An antibody against a Pseudomonadaceae AMP-binding enzyme

A tyrosine on a helix was the landmark of this site on an AMP-binding enzyme from Pseudomonadaceae. Nearby lay hydrophobic strands and an acidic loop. All structures and binding effects here were computed, and none has been tested by experiment.

The target sequence: MRRIDGVQDAAVRLQGEGDEACLVGYVETRAEGAPGRVQIRRALHLSLPHYMIPSRIVLLESLPKTPSGKIDRKRLPEPA

The starting antibody Fv: VH: EVQLVESGAEVVKPGASVKMSCKASGYTSTNYYMHWIKQTPGQGLEWIGAIYFGNGDTSYTQKFKVKATLTSDKSSSTAYMQLSSLTSEDSAVYFCARDLPRLPGVLAYWGQGTSVTVSS VL: DIVMTQSPASLTVSLGQRATISCRASKSLEIMGINTLHWYQQRPGQPPKLLIYLGNHLASGVPARFNGSGSGTDFTLNIHPVEEEDAATYYCQHFDDYSSTFGSGTKLEIK

Co-folded model of the target and the binder:
């Protein structure tokens, strides 16, 4: 998944409840040469099982981290 | 409101075939899979397979690839399952189910079940 | 295929106490921090009802006394306090793109 040019890191989080519940992908990208959401989504289809493909992709300059250096999923922003 | 209404109980002889239906309402069926699940007393729940209304693509558990045939009718929002070469092992309740809109395989909506009894 | 093992096969719990039901998968169900394990409740004479999805998320209308936990290969459903209406069979389930597997079920009786 993290093998796309311009992608530094990625995370997935469940968002919403009931019929609105969906997976949101958060992708850390370089400012220059970053891939678009369509390119990222196509690459995700190559690397993830279909049931794990996020409904929405959020591009970030950096992903929030815990003190231990792991991605802090609780601090991920709400998608627009 | 999402509703799945299944066809009525069937009593059939060994060797026959049976075709049951699951009529969907309350949503746009062409955007969803319909799943089928078998339940026998004492053996619990077995997933048979699923069909995507939009294009008719099917997926089956290996055990059911020959036994079951899934079809759908987009115009009536109805999914069908045919069971062939029936034996007593096919006596069960068969459910249709639909997943959550954006979480595949999370079966949030269920029909009431179709009872099939294979009797000689 | 993934094998889903539930334990116990049945249990009897006094009203108001805690029921604990386990589900073990033959391989990890966790991908990118998401545990693809779901729980269903089936009361006698009714279709199954979605209870918990993705390990620990309550389905709509499910009371907070139901709690899902665990990750990877080991998952637990807890019911506390147990009420009379909780007498049912509980199934865990994992969906993989071209297959779905249910656990063998756990029957809960209230005494």
């Amino acid at each position: 998944m993290r093998r796309i040019d311009g992608v530094q890191d990625a995370a997935v989080r469940l968002q919403g409840e009931g019929d609105e519940a969906c997976l949101v992908g958060y992708v850390e990208t370089r400012a220059e040469g970053a891939p678009g959401r369509v390119q990222i989504r196509r690459a995700l289809h190559l690397s993830l099982p279909h049931y794990m493909i996020p409904s929405r992709i959020v591009l970030l300059e950096s992903l929030p981290k815990t003190p231990s250096g792991k991605i802090d999923r609780k601090r991920l922003p709400e998608p627009a | 409101e999402v509703q799945l209404v299944e066809s009525g109980a069937e009593v059939v002889k060994p060797g026959a075939s049976v075709k049951m239906s699951c009529k969907a309402s309350g949503y746009t069926s062409t955007n969803y899979y319909m799943h089928w699940i078998k339940q026998t007393p004492g053996q619990g729940l077995e997933w048979i397979g699923a069909i995507y209304f939009g294009n008719g693509d099917t997926s089956y558990t290996q055990k059911f690839k020959v036994k079951a045939t899934l079809t759908s009718d987009k115009s009536s929002s109805t999914a069908y399952m045919q069971l062939s070469s029936l034996t007593s092992e096919d006596s069960a309740v068969y459910f249709c189910a639909r997943d959550l809109p954006r979480l595949p395989g999370v079966l949030a909506y269920w029909g009431q079940g179709t009872s099939v009894t294979v009797s000689s | 295929d993934i094998v889903m093992t539930q334990s116990p096969a049945s249990l009897t719990v006094s009203l108001g106490q805690r029921a604990t039901i386990s589900c073990r998968a033959s391989k990890s169900l966790e991908i990118m921090g998401i545990n693809t394990l779901h729980w269903y409740q089936q009361r006698p004479g009714q279709p199954p009802k979605l209870l918990i999805y993705l390990g620990n998320h309550l389905a709509s209308g499910v009371p907070a006394r139901f709690n899902g936990s665990g990750s990877g290969t080991d998952f637990t459903l807890n019911i506390h306090p147990v009420e009379e209406e909780d007498a049912a069979t509980y199934y865990c389930q994992h969906f993989d793109d071209y297959s779905s597997t249910f656990g063998s079920g756990t029957k809960l009786e209230i005494k």

H: and L: mark the antibody's heavy and light chains, each numbered sequentially; unprefixed residues belong to the target. Each candidate was built on, and compared with, the best design so far, called the reference.

We began with H:Leu100Glu + H:Arg102Ser + L:Tyr53Arg. The leucine had grazed Gly18 and Asp19, the arginine had bonded to Asp19's backbone and Glu20, and the tyrosine had covered Leu14 and Ala21. The predicted effect was strongly negative. No reliable pose emerged; adding negative charge and removing positive charge beside an acidic loop may have contributed.

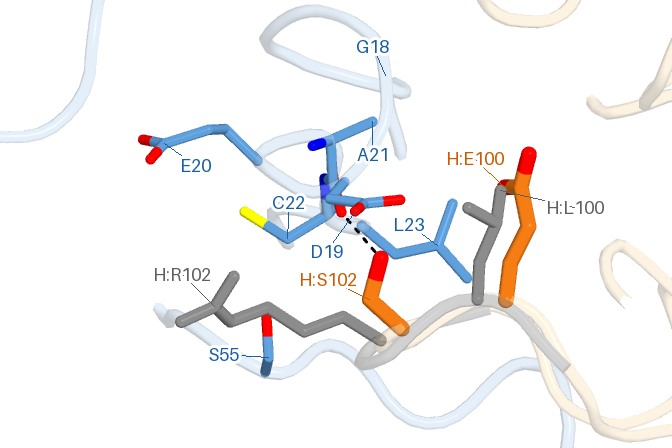
H:Arg102Ser and H:Leu100Glu near Asp19 and Glu20, with old side chains gray, new ones orange and target residues blue. Here and below, any dashes link polar atoms that lie close in one sampled model; the description keeps to bonds found in a majority of the models.

L:Thr36Ile + L:Phe95Tyr + L:Asp97Gly changed two neighbors of Tyr51 and an aspartate hydrogen-bonded to the backbone of His50 and Tyr51. Predicted binding hardly moved. The isoleucine met Met52, while the tyrosine and glycine made only glancing contact, so gains and losses may have canceled.

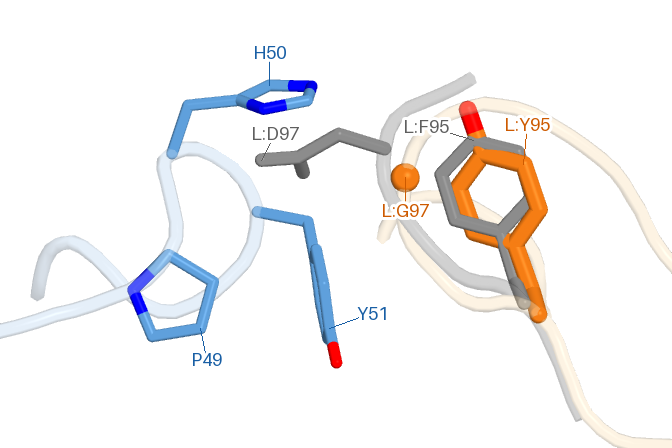
L:Asp97Gly and L:Phe95Tyr beside Pro49, His50 and Tyr51.

H:Leu100Asn + L:Tyr53Glu + L:Leu54Gln replaced a leucine at the loop's edge and two residues against Leu14. This was expected to hurt badly. The complex could not be modeled confidently, perhaps because polar groups made poor partners for Leu14.

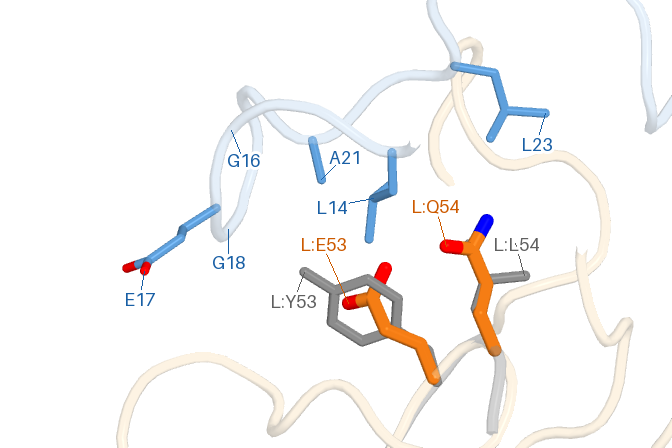
L:Tyr53Glu and L:Leu54Gln near Leu14 and Ala21, laid onto the reference's pose.

Next came H:Arg102Gly + L:Ile34Leu + L:Thr36Pro, at residues contacting, respectively, the acidic loop, the Val12, Leu23 and Met52 patch, and Tyr51. The predicted effect was negative. Both light-chain replacements kept their partners, but glycine lost the arginine's bonds, and H:Tyr109 released Asp19, suggesting a weaker hold on the loop.

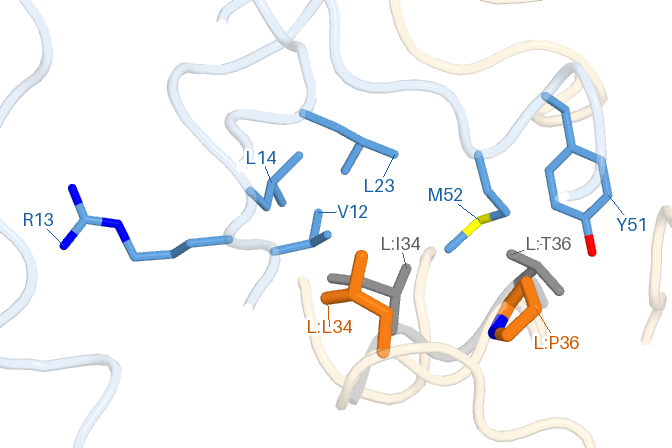
L:Ile34Leu and L:Thr36Pro with Val12, Leu23, Tyr51 and Met52.

In H:Leu103Ile + L:Gly33Glu + L:Leu54Phe, the first leucine had spanned Leu14 and Ala21 through Leu23, the glycine had brushed Arg73, and the second leucine had touched Leu14. The prediction was neutral. Glutamate formed a salt bridge with Arg73 and phenylalanine reached Leu23, possibly offsetting the isoleucine's loss of Leu14 and Leu23.

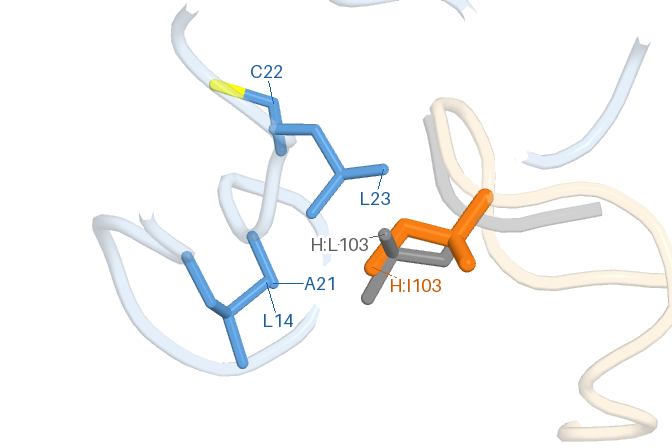
H:Leu103Ile with Leu14, Ala21, Cys22 and Leu23.

H:Pro104Tyr + L:Ser60Tyr + L:Phe95Trp enlarged two residues against Tyr51 and a serine skimming Gly18. It was expected neither to help nor to hurt. H:Tyr104 added His50, the tryptophan gained a backbone-mediated hydrogen bond with Tyr51, and L:Tyr60 found no lasting partner. Extra contact brought no evident benefit.

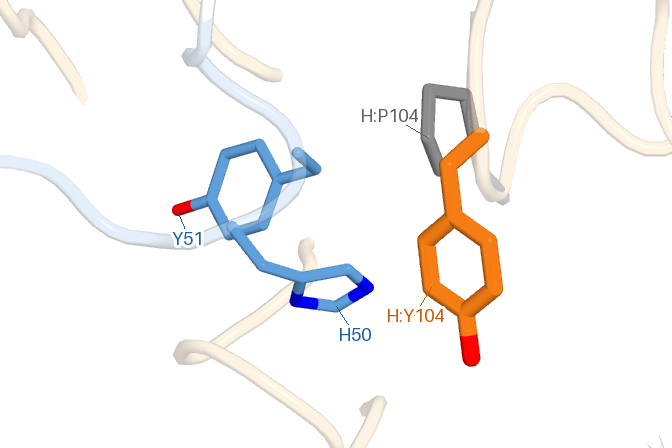
H:Pro104Tyr beside His50 and Tyr51.

With H:Pro104Ile + L:Ile31Trp + L:Gly33Tyr, the outgoing proline had rested on Tyr51, the isoleucine on Pro49 and Met52, and the glycine lightly on Arg73. The set was expected to hurt. The tyrosine reached Ala11, Ile71 and Arg73, but tryptophan traded Pro49 for Val12, and L:Ile34 lost Met52. The bulk may have displaced this light-chain loop.

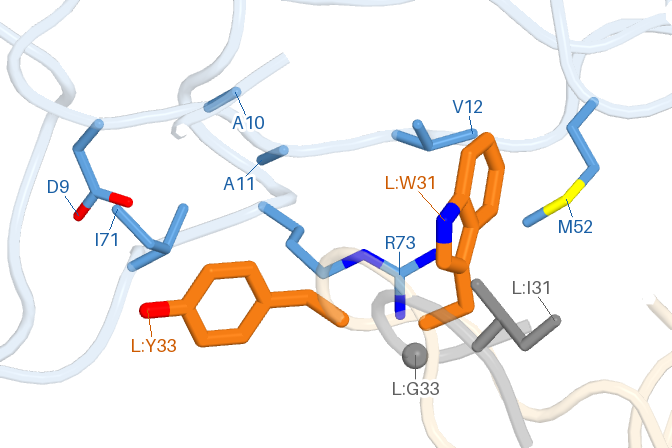
L:Ile31Trp and L:Gly33Tyr among Ala11, Val12, Met52, Ile71 and Arg73.

L:Gly33Asp + L:Tyr53Lys + L:His94Trp altered light contacts with Arg73 and Tyr51, along with the tyrosine over Leu14 and Ala21. The predicted effect came out negative. Aspartate paired with Arg73, but lysine only skimmed the tyrosine's former partners, and H:Leu103 lost Ala21 and Cys22. The loosened packing probably outweighed the salt bridge.

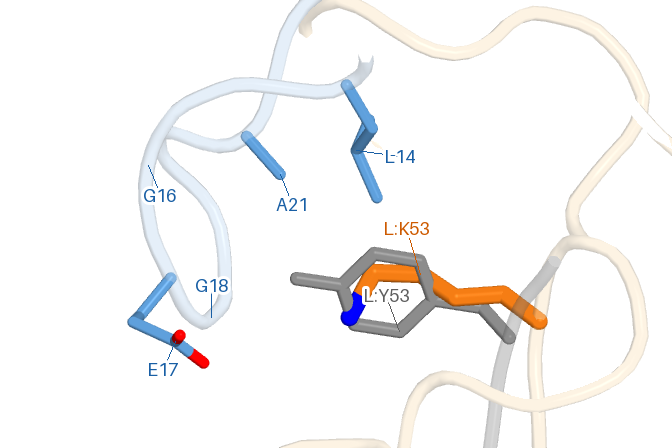
L:Tyr53Lys near Leu14, Gly18 and Ala21.

L:Phe95Tyr alone added a hydroxyl to a ring lying against Tyr51. The predicted effect was positive, and this became the reference. The ring kept the same partner, so the contacts did not explain the gain. Its companion substitutions may have masked the benefit earlier.

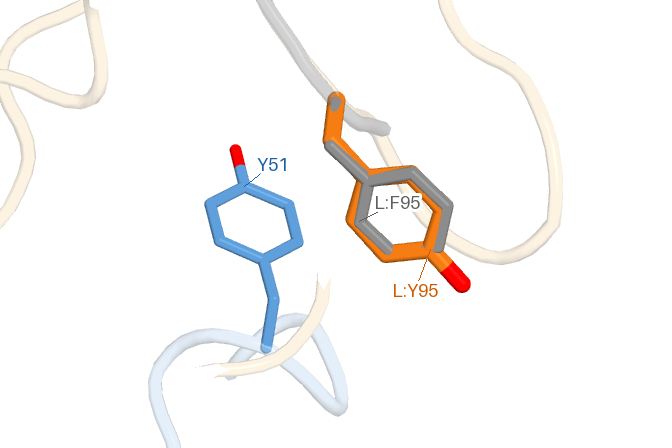
L:Phe95Tyr beside Tyr51.

L:Ile34Phe + L:Tyr53Phe + L:Asp97Asn changed the residues against the Val12 patch, Leu14 and the helix backbone. The predicted effect was large and negative. No dependable pose remained to assign blame, although a ring may have fitted the isoleucine's space poorly.

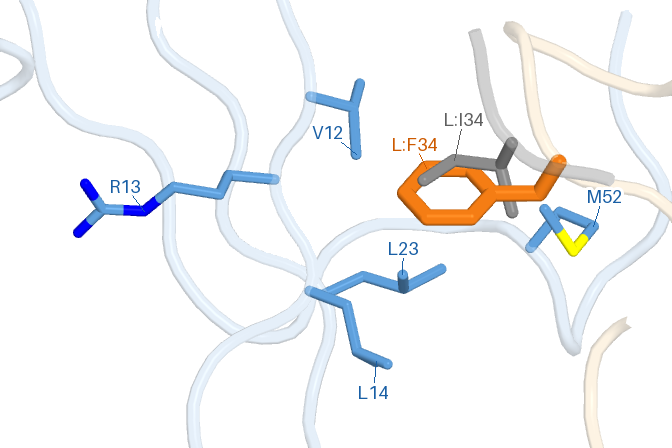
L:Ile34Phe with Val12, Leu23 and Met52.

H:Asp57Lys + L:Gly33Tyr + L:Thr36Ala involved an aspartate without steady target contact, the glycine near Arg73 and the threonine on Tyr51. Together they were expected to help, and all were carried forward. Tyrosine lay against Arg73, alanine still met Tyr51, and lysine stayed unengaged. Rings can stack favorably on arginine, but this tyrosine had also appeared in a weaker candidate, so its share was uncertain.

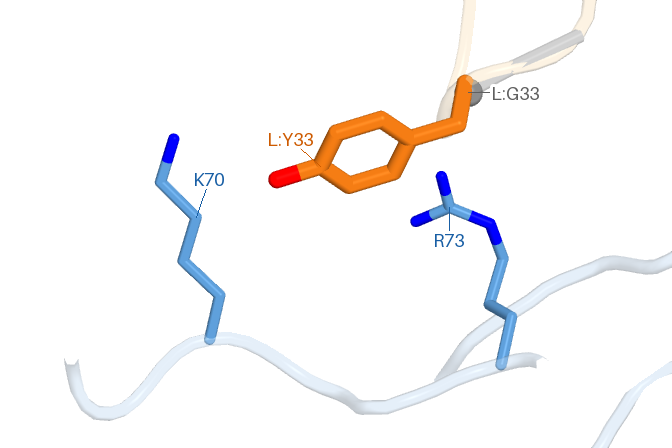
L:Gly33Tyr near Lys70 and Arg73.

H:Pro101Tyr + L:Ile31Val + L:Ser60Gln replaced residues touching, in turn, Asp19, Pro49 and Met52, and faintly Gly18. The predicted effect was negative. The tyrosine gained a hydrogen bond with Asp19, but H:Tyr109 lost its own, and the shorter valine no longer reached Pro49. Either loss could have mattered.

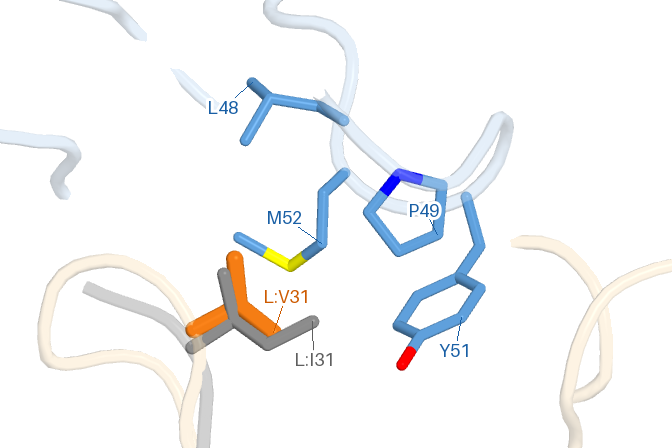
L:Ile31Val near Pro49 and Met52.

L:Asn56Tyr changed a residue with no lasting target partner. Predicted binding stayed about level. The ring merely brushed Arg73, probably too lightly to matter.

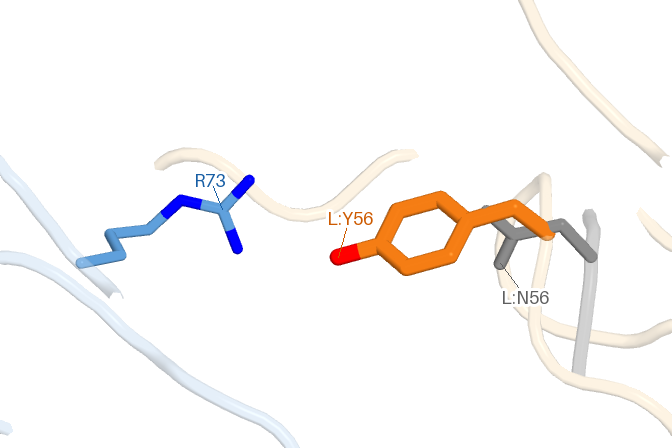
L:Asn56Tyr near Arg73.

H:Tyr33Gly + L:Met32Leu + L:Ala59Asn combined two positions lacking steady contact with a methionine nestled among Ala10, Ala11, Val12 and Leu48. The predicted effect was positive, making this the reference. Leucine kept those partners, added Met1 and formed a backbone-to-backbone hydrogen bond with Val12. H:Arg98 gained a salt bridge to Asp19 as H:Arg102 lost its bridge to Glu20. A snugger leucine was a plausible cause, though it was never tested alone.

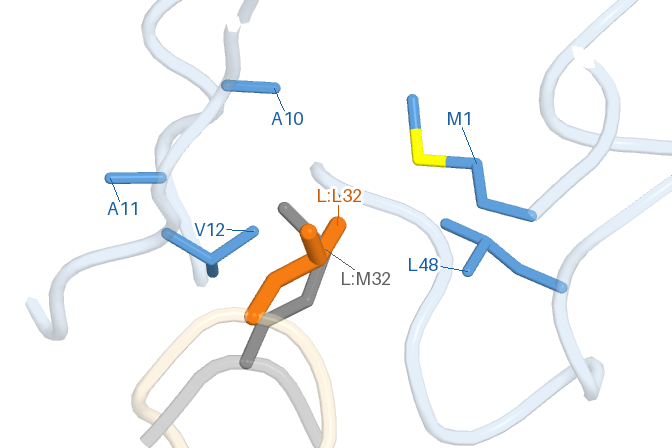
L:Met32Leu with Met1, Ala10, Ala11, Val12 and Leu48.

L:Ile34Tyr + L:Ala36Ile + L:Leu54Tyr enlarged residues on the Val12 patch, Tyr51 and Leu14. This was expected to hurt considerably. L:Tyr34 left Leu23 and Met52 for Leu14 and Arg73, while L:Leu32 lost its backbone bond and L:Tyr33 left Arg73. Crowding seemed to have rearranged the loop.

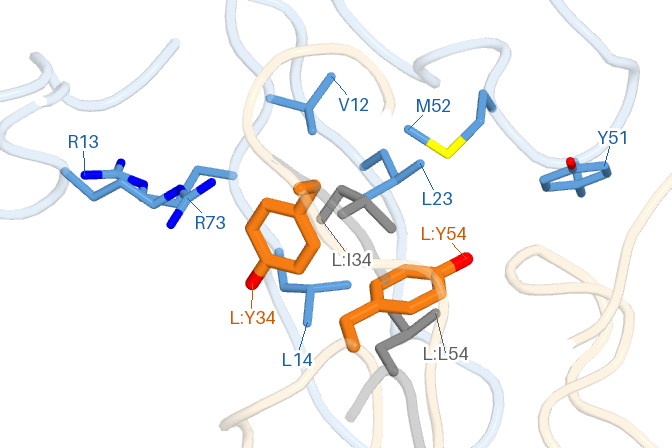
L:Ile34Tyr and L:Leu54Tyr among Val12, Leu14, Leu23, Met52 and Arg73.

In H:Arg98Lys + H:Tyr109Asn + L:Asp96Ile, the heavy-chain residues had both bonded to Asp19, and the aspartate had grazed Tyr51. A sharply negative effect was predicted. Lysine kept the salt bridge and isoleucine settled against Tyr51, but asparagine lost contact, presumably too short to reach Asp19.

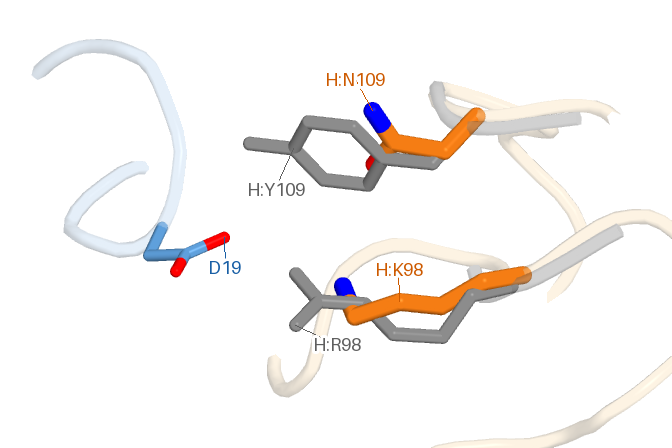
H:Arg98Lys and H:Tyr109Asn near Asp19.

H:Arg98Lys + L:Ile34Leu + L:Tyr95Trp changed Asp19's salt-bridge partner, the isoleucine on the Val12 patch, and a ring now only skimming Tyr51. It was expected to hurt greatly. Lysine let go of Asp19 and leucine lost Arg13, although tryptophan contacted Tyr51 and H:Arg102 regained Glu20. Keeping charge or size alone apparently did not preserve the fit.

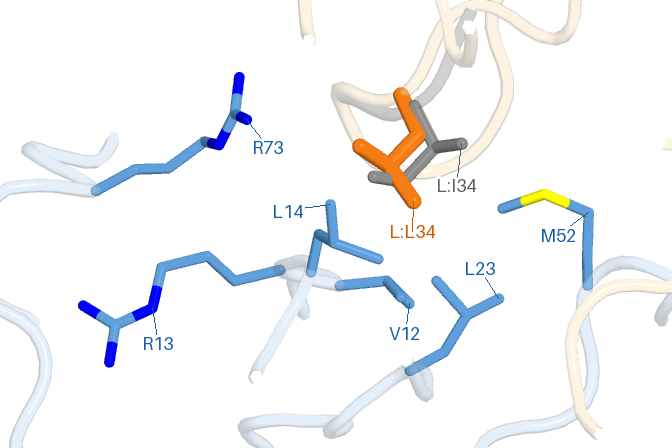
L:Ile34Leu with Val12, Arg13, Leu23 and Met52.

The best design therefore carried H:Tyr33Gly + H:Asp57Lys + L:Met32Leu + L:Gly33Tyr + L:Thr36Ala + L:Ala59Asn + L:Phe95Tyr. Its predicted binding was far better than the start's, with moderate confidence in the modeled interface.

The final sequence: VH: EVQLVESGAEVVKPGASVKMSCKASGYTSTNYGMHWIKQTPGQGLEWIGAIYFGNGKTSYTQKFKVKATLTSDKSSSTAYMQLSSLTSEDSAVYFCARDLPRLPGVLAYWGQGTSVTVSS VL: DIVMTQSPASLTVSLGQRATISCRASKSLEILYINALHWYQQRPGQPPKLLIYLGNHLNSGVPARFNGSGSGTDFTLNIHPVEEEDAATYYCQHYDDYSSTFGSGTKLEIK

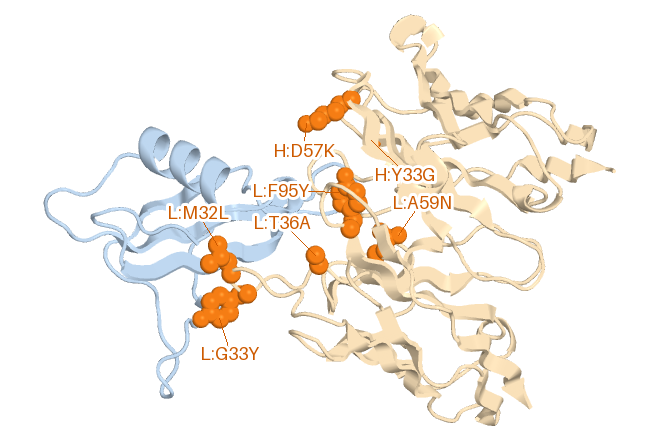
The final complex, with the target pale blue, the binder pale orange and side chains differing from the start as orange spheres.

What did this target want? The predictions favored aliphatic side chains on its hydrophobic strands: L:Leu32 by Val12 and Leu48, L:Ile34 between Val12, Leu23 and Met52, and H:Leu103 across Leu14 and Leu23. They favored L:Tyr53 on Leu14, L:Ile31 on Pro49 and Met52, and, with suitable neighbors, L:Tyr33 against Arg73. Asp19 was best served by H:Arg98 and H:Tyr109. Around Tyr51, the best design had compact H:Pro104 and L:Ala36, backbone bonds from L:Asp97, and L:Tyr95, the only substitution predicted to help in isolation.

The predictions argued against charged groups facing Leu14, shortening Asp19's partners, and replacing L:Ile34 or L:Tyr53 even conservatively, although all those changes came bundled with others. Salt bridges to Arg73 and extra bulk around Tyr51 brought no net predicted gain in the combinations tried.